Engineer: The target is the putative regulatory protein SAMN05421659_106152 from Eubacteriales: MTQLINIGFGNIVNSDKIVAIIAPDSAPAKRLVQNSKETGNVVDATQGRRTRAVIITDSAHVILSALLPETISGRYKGEDNE

The starting antibody Fv, numbered sequentially along each chain, is: VH: EVQLVESGGGLIQPGGSLRLSCVVSGFTFSDNLMSWIRQAPGKGLEWVSVILISGEIHYADSVKGRFTISRDSSQNTLYLQMNSLRAEDTAVYYCARLLGNRNAWGQGTLVTVSS VL: DIQMTQSPSPLSASVGDRVTITCQASQDVIEVLNWYQQKPGKAPKLLIHDVDILKAGVPSRFSGSGSGTDFTFTISSLQPEDIATYYCQQFHDDGITFGGGTKVEIK

Folding the sequences together gives this model.
Amino acid sequence: MTQLINIGFGNIVNSDKIVAIIAPDSAPAKRLVQNSKETGNVVDATQGRRTRAVIITDSAHVILSALLPETISGRYKGEDNE
Amino acid sequence: EVQLVESGGGLIQPGGSLRLSCVVSGFTFSDNLMSWIRQAPGKGLEWVSVILISGEIHYADSVKGRFTISRDSSQNTLYLQMNSLRAEDTAVYYCARLLGNRNAWGQGTLVTVSS
Amino acid sequence: DIQMTQSPSPLSASVGDRVTITCQASQDVIEVLNWYQQKPGKAPKLLIHDVDILKAGVPSRFSGSGSGTDFTFTISSLQPEDIATYYCQQFHDDGITFGGGTKVEIK
Repeated sequence: MTQLINIGFGNIVNSDKIVAIIAPDSAPAKRLVQNSKETGNVVDATQGRRTRAVIITDSAHVILSALLPETISGRYKGEDNE
Repeated sequence: EVQLVESGGGLIQPGGSLRLSCVVSGFTFSDNLMSWIRQAPGKGLEWVSVILISGEIHYADSVKGRFTISRDSSQNTLYLQMNSLRAEDTAVYYCARLLGNRNAWGQGTLVTVSS
Repeated sequence: DIQMTQSPSPLSASVGDRVTITCQASQDVIEVLNWYQQKPGKAPKLLIHDVDILKAGVPSRFSGSGSGTDFTFTISSLQPEDIATYYCQQFHDDGITFGGGTKVEIK
């Protein structure tokens, strides 16, 4: 099911295009962001705020968000309890 | 069924220590952000501490250096170690999962700090 | 820390009235702004998360709006069971802050 998810500052992502949402501080995440910068595939949606999430898309673009991964995840419909 | 049950509250003298426990059931503990929130009698809600899924921890300024949040995933338990307690720490302490539609709170445990 | 200023406090209204509560954040909270209801002797209950998303099972008379630093919670037609204290809450980045609360009473 397609959901449109606000990832901060009015930036909206199609949930069907998200492969993963990861924290920015791990070595793999840092390498991914750096490699994507070198290929021009980074979208910075932070407006200069601290990056808190790295959104990996199915098009090889990486989106940087100032929202925590938990926050973005919480905007999806929950399955644990209703 | 999601349940959060706080325990460990009681009467303690200023300068004393107390450890609160929150036993959770109905969800995978380590996949959720967990928080302690307190409410002094007749007053509003005050955030105390949070532990994120990543393990990153934050505290309110009023408790920094005195309180420690921790978790034991093998026992599905969140802890709050409270040291150097003061009269202004008197409150009902709630354990909560603060995650959008899956938000859930315990019933609270009363901590009274009095001579 | 982000400060949350909530008004009015308290608020008196009649059954059937439109009730409006506002919160102002000291900085942009990137719409991580929630609204809770608390009745005496009970734990808080989440009504609205991320500004305007109703939690499942919450009646449609409750709504939220706002952006940036200014947020509004509305009860379109106050019911007797809505007598409670209402809190806004932000959770962006480093910590969590609640507003001071608005006790809603019947005139």

Analyst: All structures and binding outcomes here are computed predictions, not measurements.

Engineer: The first step is VL E31->D. The glutamate only grazes target N6 and R75. What happens?

Analyst: Predicted binding is essentially unchanged, so the baseline stays. The aspartate makes a backbone hydrogen bond with R75 and VH R97 pairs with target D80, without evident benefit.

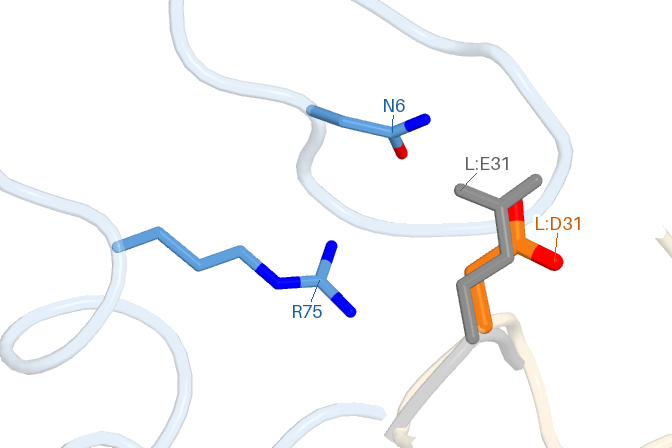
VL E31->D near target N6 and R75, with the old side chain gray, the new one orange and target residues blue. Only one of the repeated predictions is pictured each time, with dashes for its possible hydrogen bonds; a bond that most other predictions lack is treated as absent in the text.

Engineer: What about VL D50->F? The aspartate lies against target R75 and forms a salt bridge with it.

Analyst: That is expected to be a much weaker binder, and it is dropped. No reliable bound structure emerges. Phenylalanine cannot balance the arginine's charge, which probably matters here.

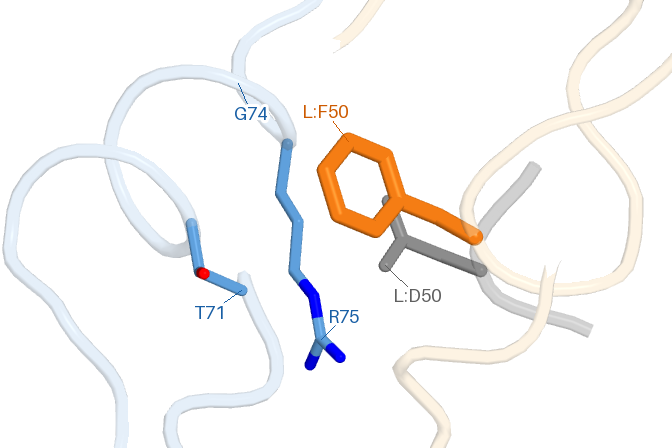
VL D50->F near target T71, G74 and R75.

Engineer: And VH I53->V? The isoleucine rests on target E70 and makes a backbone hydrogen bond with it.

Analyst: It scores level with the baseline and is not kept. Valine preserves both interactions, so the extra carbon seems dispensable.

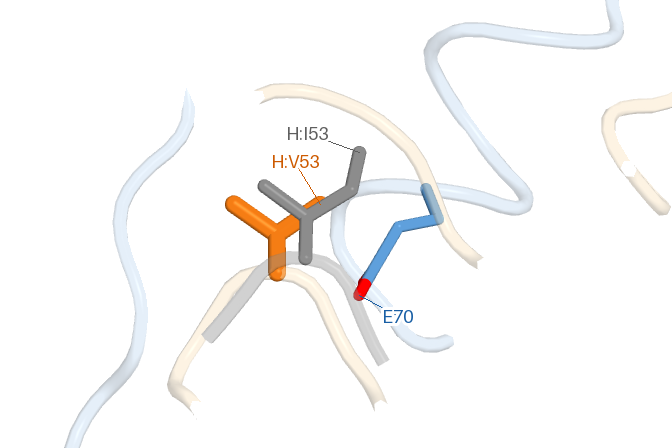
VH I53->V beside target E70.

Engineer: Suppose that substitution comes within VH L33->W/I53->V and VL D50->P. L33 brushes target E70, I53 sits against it, and D50 pairs with R75.

Analyst: The predicted effect is strongly negative, so the baseline holds. The binding mode is unresolved. Valine was tolerated alone, leaving the bulky tryptophan and the loss of aspartate as inseparable suspects.

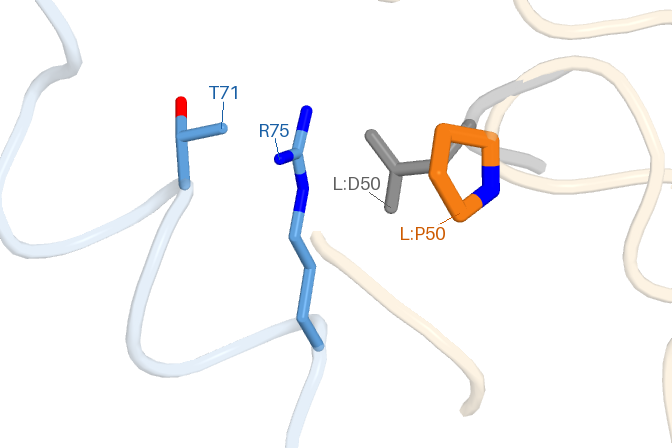
VL D50->P near target T71 and R75, with the variant overlaid on the earlier design's pose.

Engineer: How does VL D28->F fare? The aspartate has a backbone hydrogen bond with target R49.

Analyst: The prediction is neutral, and D28 stays. The ring settles on target F9, but other contacts disappear, including the VH R102 salt bridge to target D80. Gains and losses may cancel.

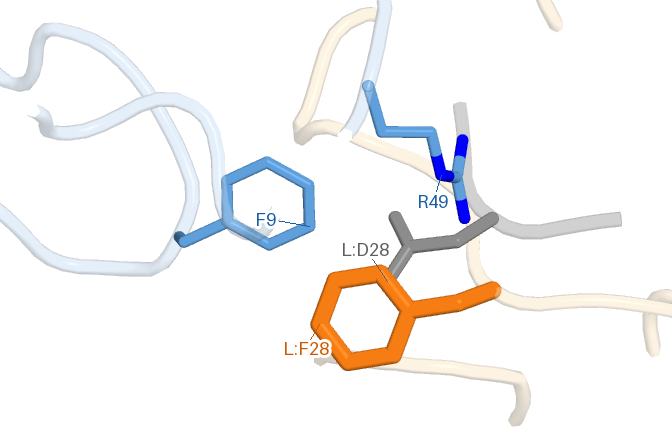
VL D28->F near target F9 and R49.

Engineer: Next is VH L99->A with VL I30->E/D50->E. L99 contacts target E70, D50 pairs with R75, and I30 covers G8, F9 and L67, with a backbone hydrogen bond to R75.

Analyst: This is predicted to diminish binding and is set aside. There is no dependable structure to inspect. Charge on a hydrophobic patch, a trimmed leucine or a longer acid could each be responsible.

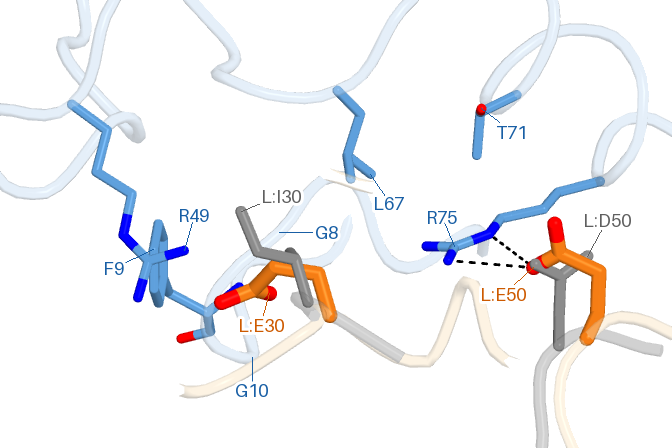
VL I30->E/D50->E near target G8, F9, G10, R49, L67, T71 and R75.

Engineer: What does VH L52->Y do? The leucine leans on target L68.

Analyst: It scores far below the baseline and is discarded. The complex cannot be placed with confidence. Perhaps the rigid ring fits this spot poorly.

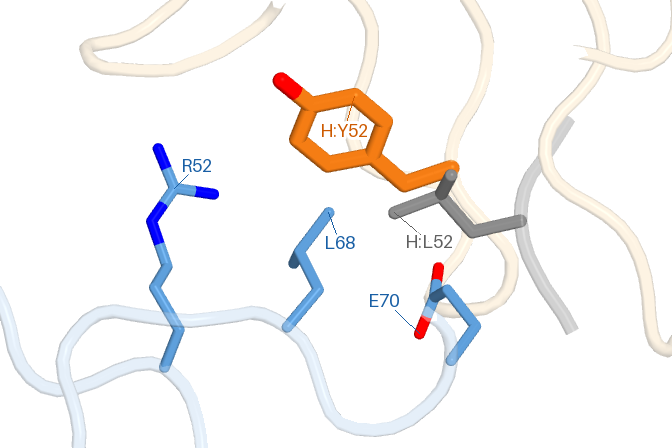
VH L52->Y near target R52, L68 and E70.

Engineer: Consider VH I53->V/G100->N with VL H92->D. I53 contacts target E70, G100 has no stable partner, and H92 touches A66.

Analyst: Predicted binding hardly moves, and neither does the baseline. V53 retains E70, N100 skims T71 and R75, and D92 loses touch. VH N101 gains contacts with target G74 and G78, perhaps offsetting losses at VL I30 and V32.

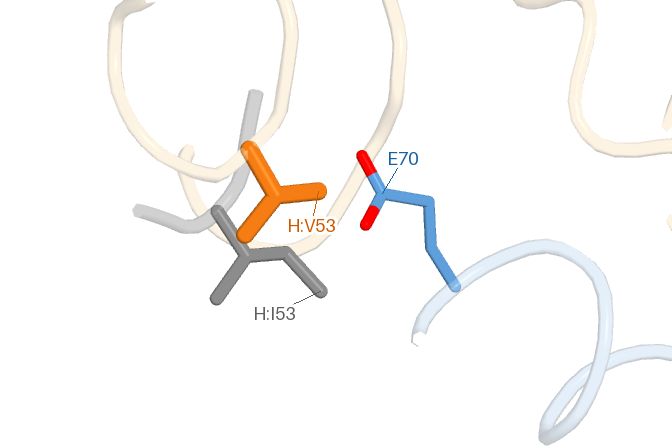
VH I53->V beside target E70.

Engineer: Now take VH G26->R/N101->P with VL H92->L. Neither VH residue has a lasting target contact, while H92 touches A66.

Analyst: This is expected to be a much stronger binder, and all three substitutions enter the baseline. P101 nestles against target G74, G78 and E79. R26 finds no steady partner, and L92 only brushes R49 and A66 through L68. VH V2 and R97 also engage target D80, and VH R102 reaches K77. Proline may stiffen the loop against a surface left open by glycines, though this step cannot separate the three contributions.

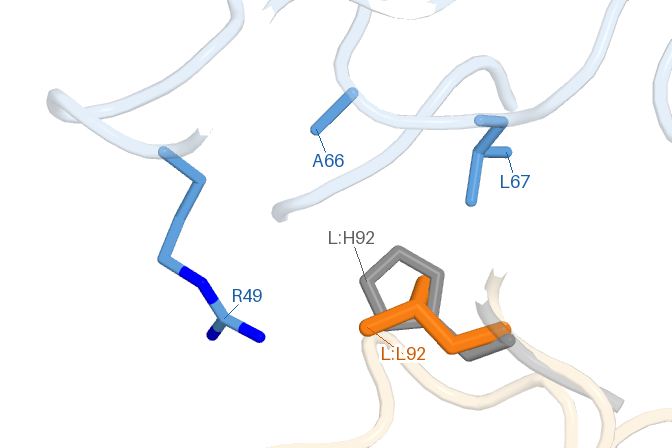
VL H92->L near target R49, A66 and L67.

Engineer: On that baseline, what about VH L52->R? The leucine now lies against target E70.

Analyst: It is predicted to boost binding and is carried forward. Arginine keeps that contact and adds a salt bridge to E70. The charge pairing probably outweighs the lost contact between VL F91 and target L68.

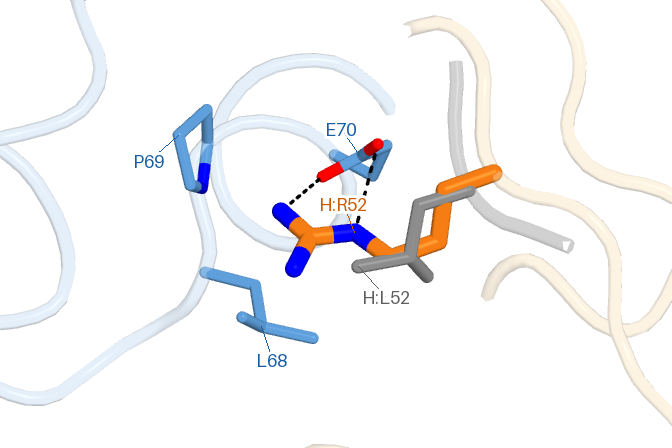
VH L52->R near target L68, P69 and E70.

Engineer: Then comes VH F27->M/I57->T/N103->G. F27 and I57 have no consistent target contacts, and N103 just reaches D80.

Analyst: The variant scores well below the baseline, a large drop, and is abandoned. None of the new residues holds the target, and the VH R97 bridge to target D80 disappears, as does VH R52's packing on E70. The effect may be indirect, through loop shape, with no single substitution identifiable as the cause.

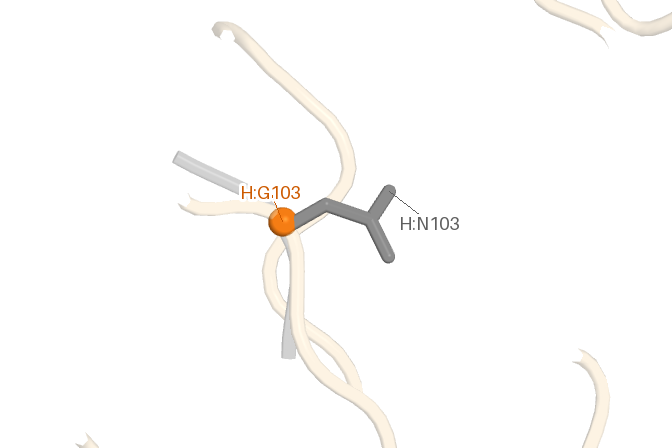
VH N103->G, with no target residue close enough to be drawn.

Engineer: How does VL E31->D behave in this background? The glutamate still only skims target N6 and R75.

Analyst: Again there is no appreciable predicted effect, so E31 remains. Aspartate merely grazes R75, suggesting that either acid suits this peripheral position.

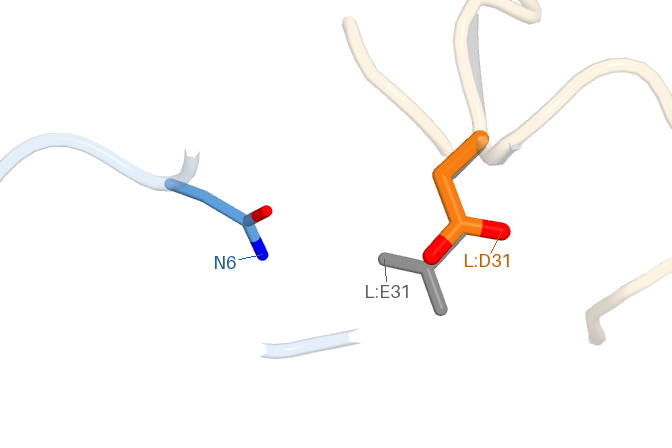
VL E31->D near target N6.

Engineer: And VH F27->M/D31->S with VL A56->E? F27 has no steady contact, D31 holds target K77 through a salt bridge and a backbone hydrogen bond, and A56 has a backbone hydrogen bond with E79.

Analyst: The predicted effect is negative, and the baseline stands. M27 remains out of contact, and S31 gives up both bonds to K77. E56 keeps its hydrogen bond but puts negative charge beside E79. Both electrostatic changes look unfavorable, though neither is isolated.

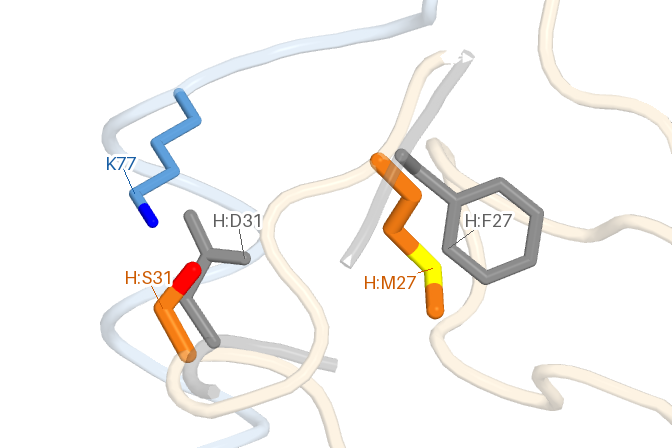
VH D31->S/F27->M near target K77.

Engineer: What follows from VH R52->Y? The arginine lies along target E70 and pairs with its charge.

Analyst: A far weaker binder is expected, so arginine stays. Tyrosine contacts target L68 instead, forfeiting the bridge. Since it also fared badly in place of leucine, its shape probably hurts as well as its lack of charge.

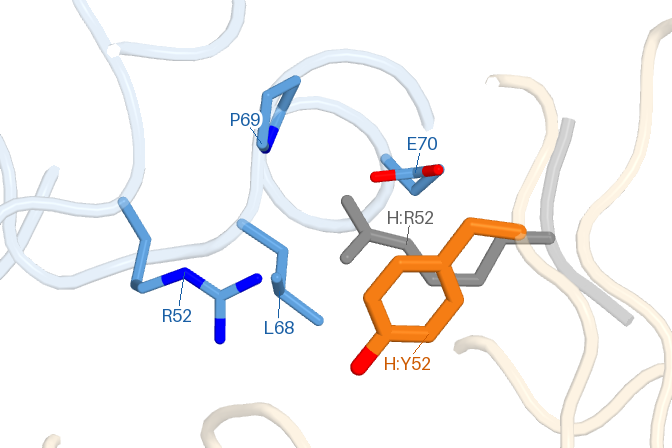
VH R52->Y near target R52, L68, P69 and E70.

Engineer: What about VH P101->Q, where proline sits against target G74, G78 and E79?

Analyst: That is predicted to diminish binding sharply and is not adopted. Glutamine scarcely reaches the two glycines, and VH D31 and R102 lose their hold on target K77. This lone substitution supports a real role for proline, probably through compact fit and a constrained backbone.

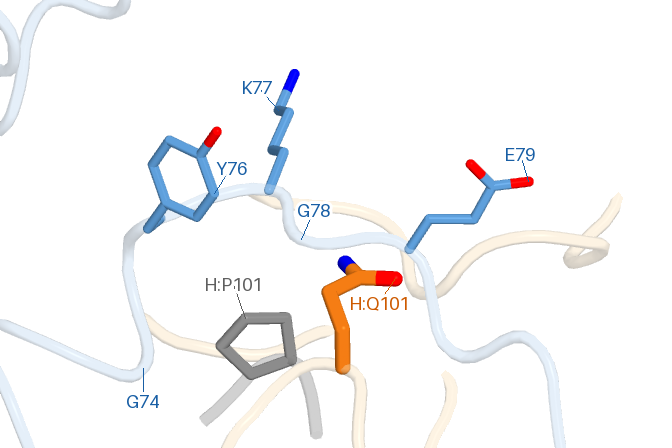
VH P101->Q near target G74, Y76, K77, G78 and E79.

Engineer: The next step is VH R97->K. The arginine forms a salt bridge with target D80.

Analyst: It scores far below the baseline, which is retained. Lysine makes no stable contact, and VH D31 loses target K77 while VH P101 loses G74. Positive charge alone seems insufficient. Arginine's reach and forked hydrogen-bonding group may be needed.

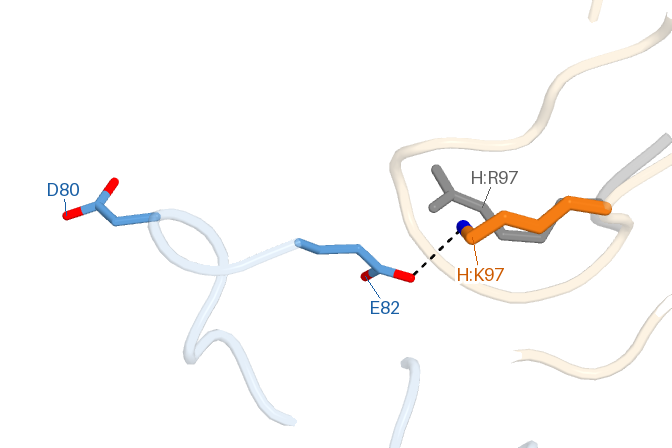
VH R97->K near target D80 and E82.

Engineer: How about VL D28->Y? The aspartate still has its backbone hydrogen bond with target R49.

Analyst: The predicted effect is negative, so D28 is kept. Tyrosine rests on target F9 and R49 without that bond. Phenylalanine lost it too yet was neutral in the earlier background, so the contacts do not fully explain the difference.

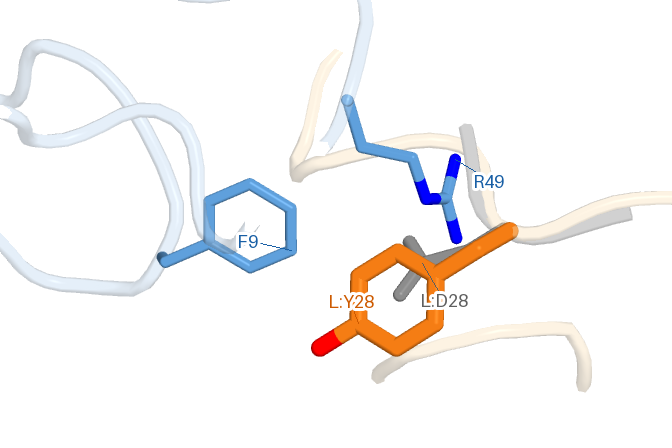
VL D28->Y near target F9 and R49.

Engineer: And VH I53->L with VL E31->D/D94->S? I53 has its packing and backbone bond with target E70, E31 brushes N6 and R75, and D94 now only grazes R50.

Analyst: Predicted binding is about the same, leaving the baseline unchanged. L53 preserves both E70 interactions, while D31 and S94 lightly touch target R75 and L68, respectively. These positions appear to tolerate modest changes.

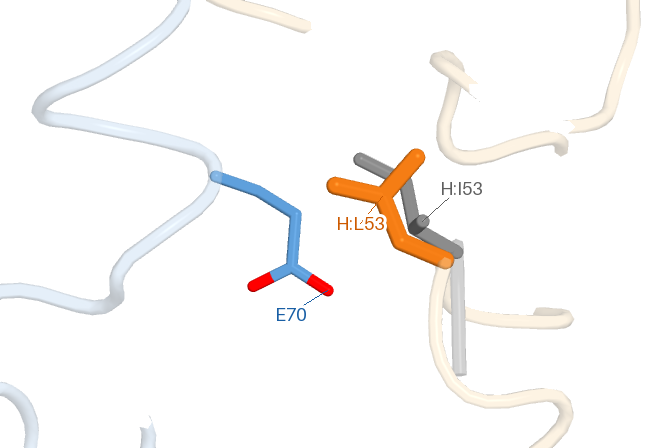
VH I53->L beside target E70.

Engineer: Which design comes out best overall?

Analyst: The one carrying VH G26->R/L52->R/N101->P and VL H92->L. It has a confidently modelled interface and is expected to be a much stronger binder than the start: VH: EVQLVESGGGLIQPGGSLRLSCVVSRFTFSDNLMSWIRQAPGKGLEWVSVIRISGEIHYADSVKGRFTISRDSSQNTLYLQMNSLRAEDTAVYYCARLLGPRNAWGQGTLVTVSS VL: DIQMTQSPSPLSASVGDRVTITCQASQDVIEVLNWYQQKPGKAPKLLIHDVDILKAGVPSRFSGSGSGTDFTFTISSLQPEDIATYYCQQFLDDGITFGGGTKVEIK

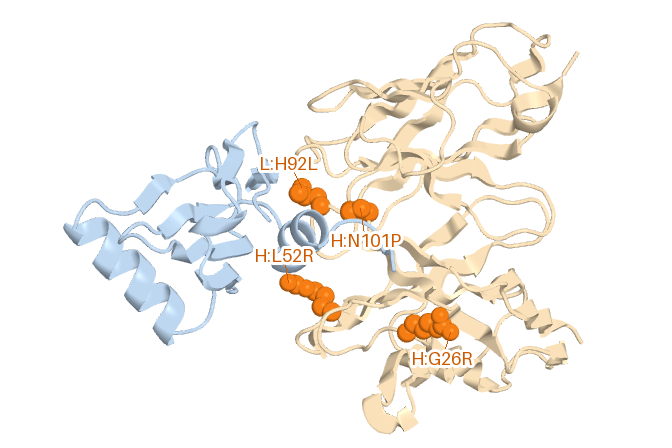
The whole final complex, with the target pale blue, the binder pale orange and side chains that differ from the start as orange spheres.

Engineer: What does this target want from a binder?

Analyst: The predictions favor matched charges around a close-fitting loop. Arginines at VH 52 and 97 meet target E70 and D80, with VH R102 also pairing with D80 and VL K55 with E79. Aspartates at VH 31, VL 50 and VL 93 face target K77, R75 and R52, respectively. Proline suits VH 101, against target G74 and G78. Aliphatic side chains sit at VL 30, over target F9 and L67, and at VH 33, 53 and 99 around E70, with some latitude at VH 53.

The predictions disfavor tyrosine at VH 52 or VL 28, lysine at VH 97, glutamine at VH 101 and phenylalanine at VL 50. Less certainly, because the evidence comes from combined substitutions, they argue against an acid beside target E79, charge on the hydrophobic patch and changing loop-supporting residues merely because they make little target contact.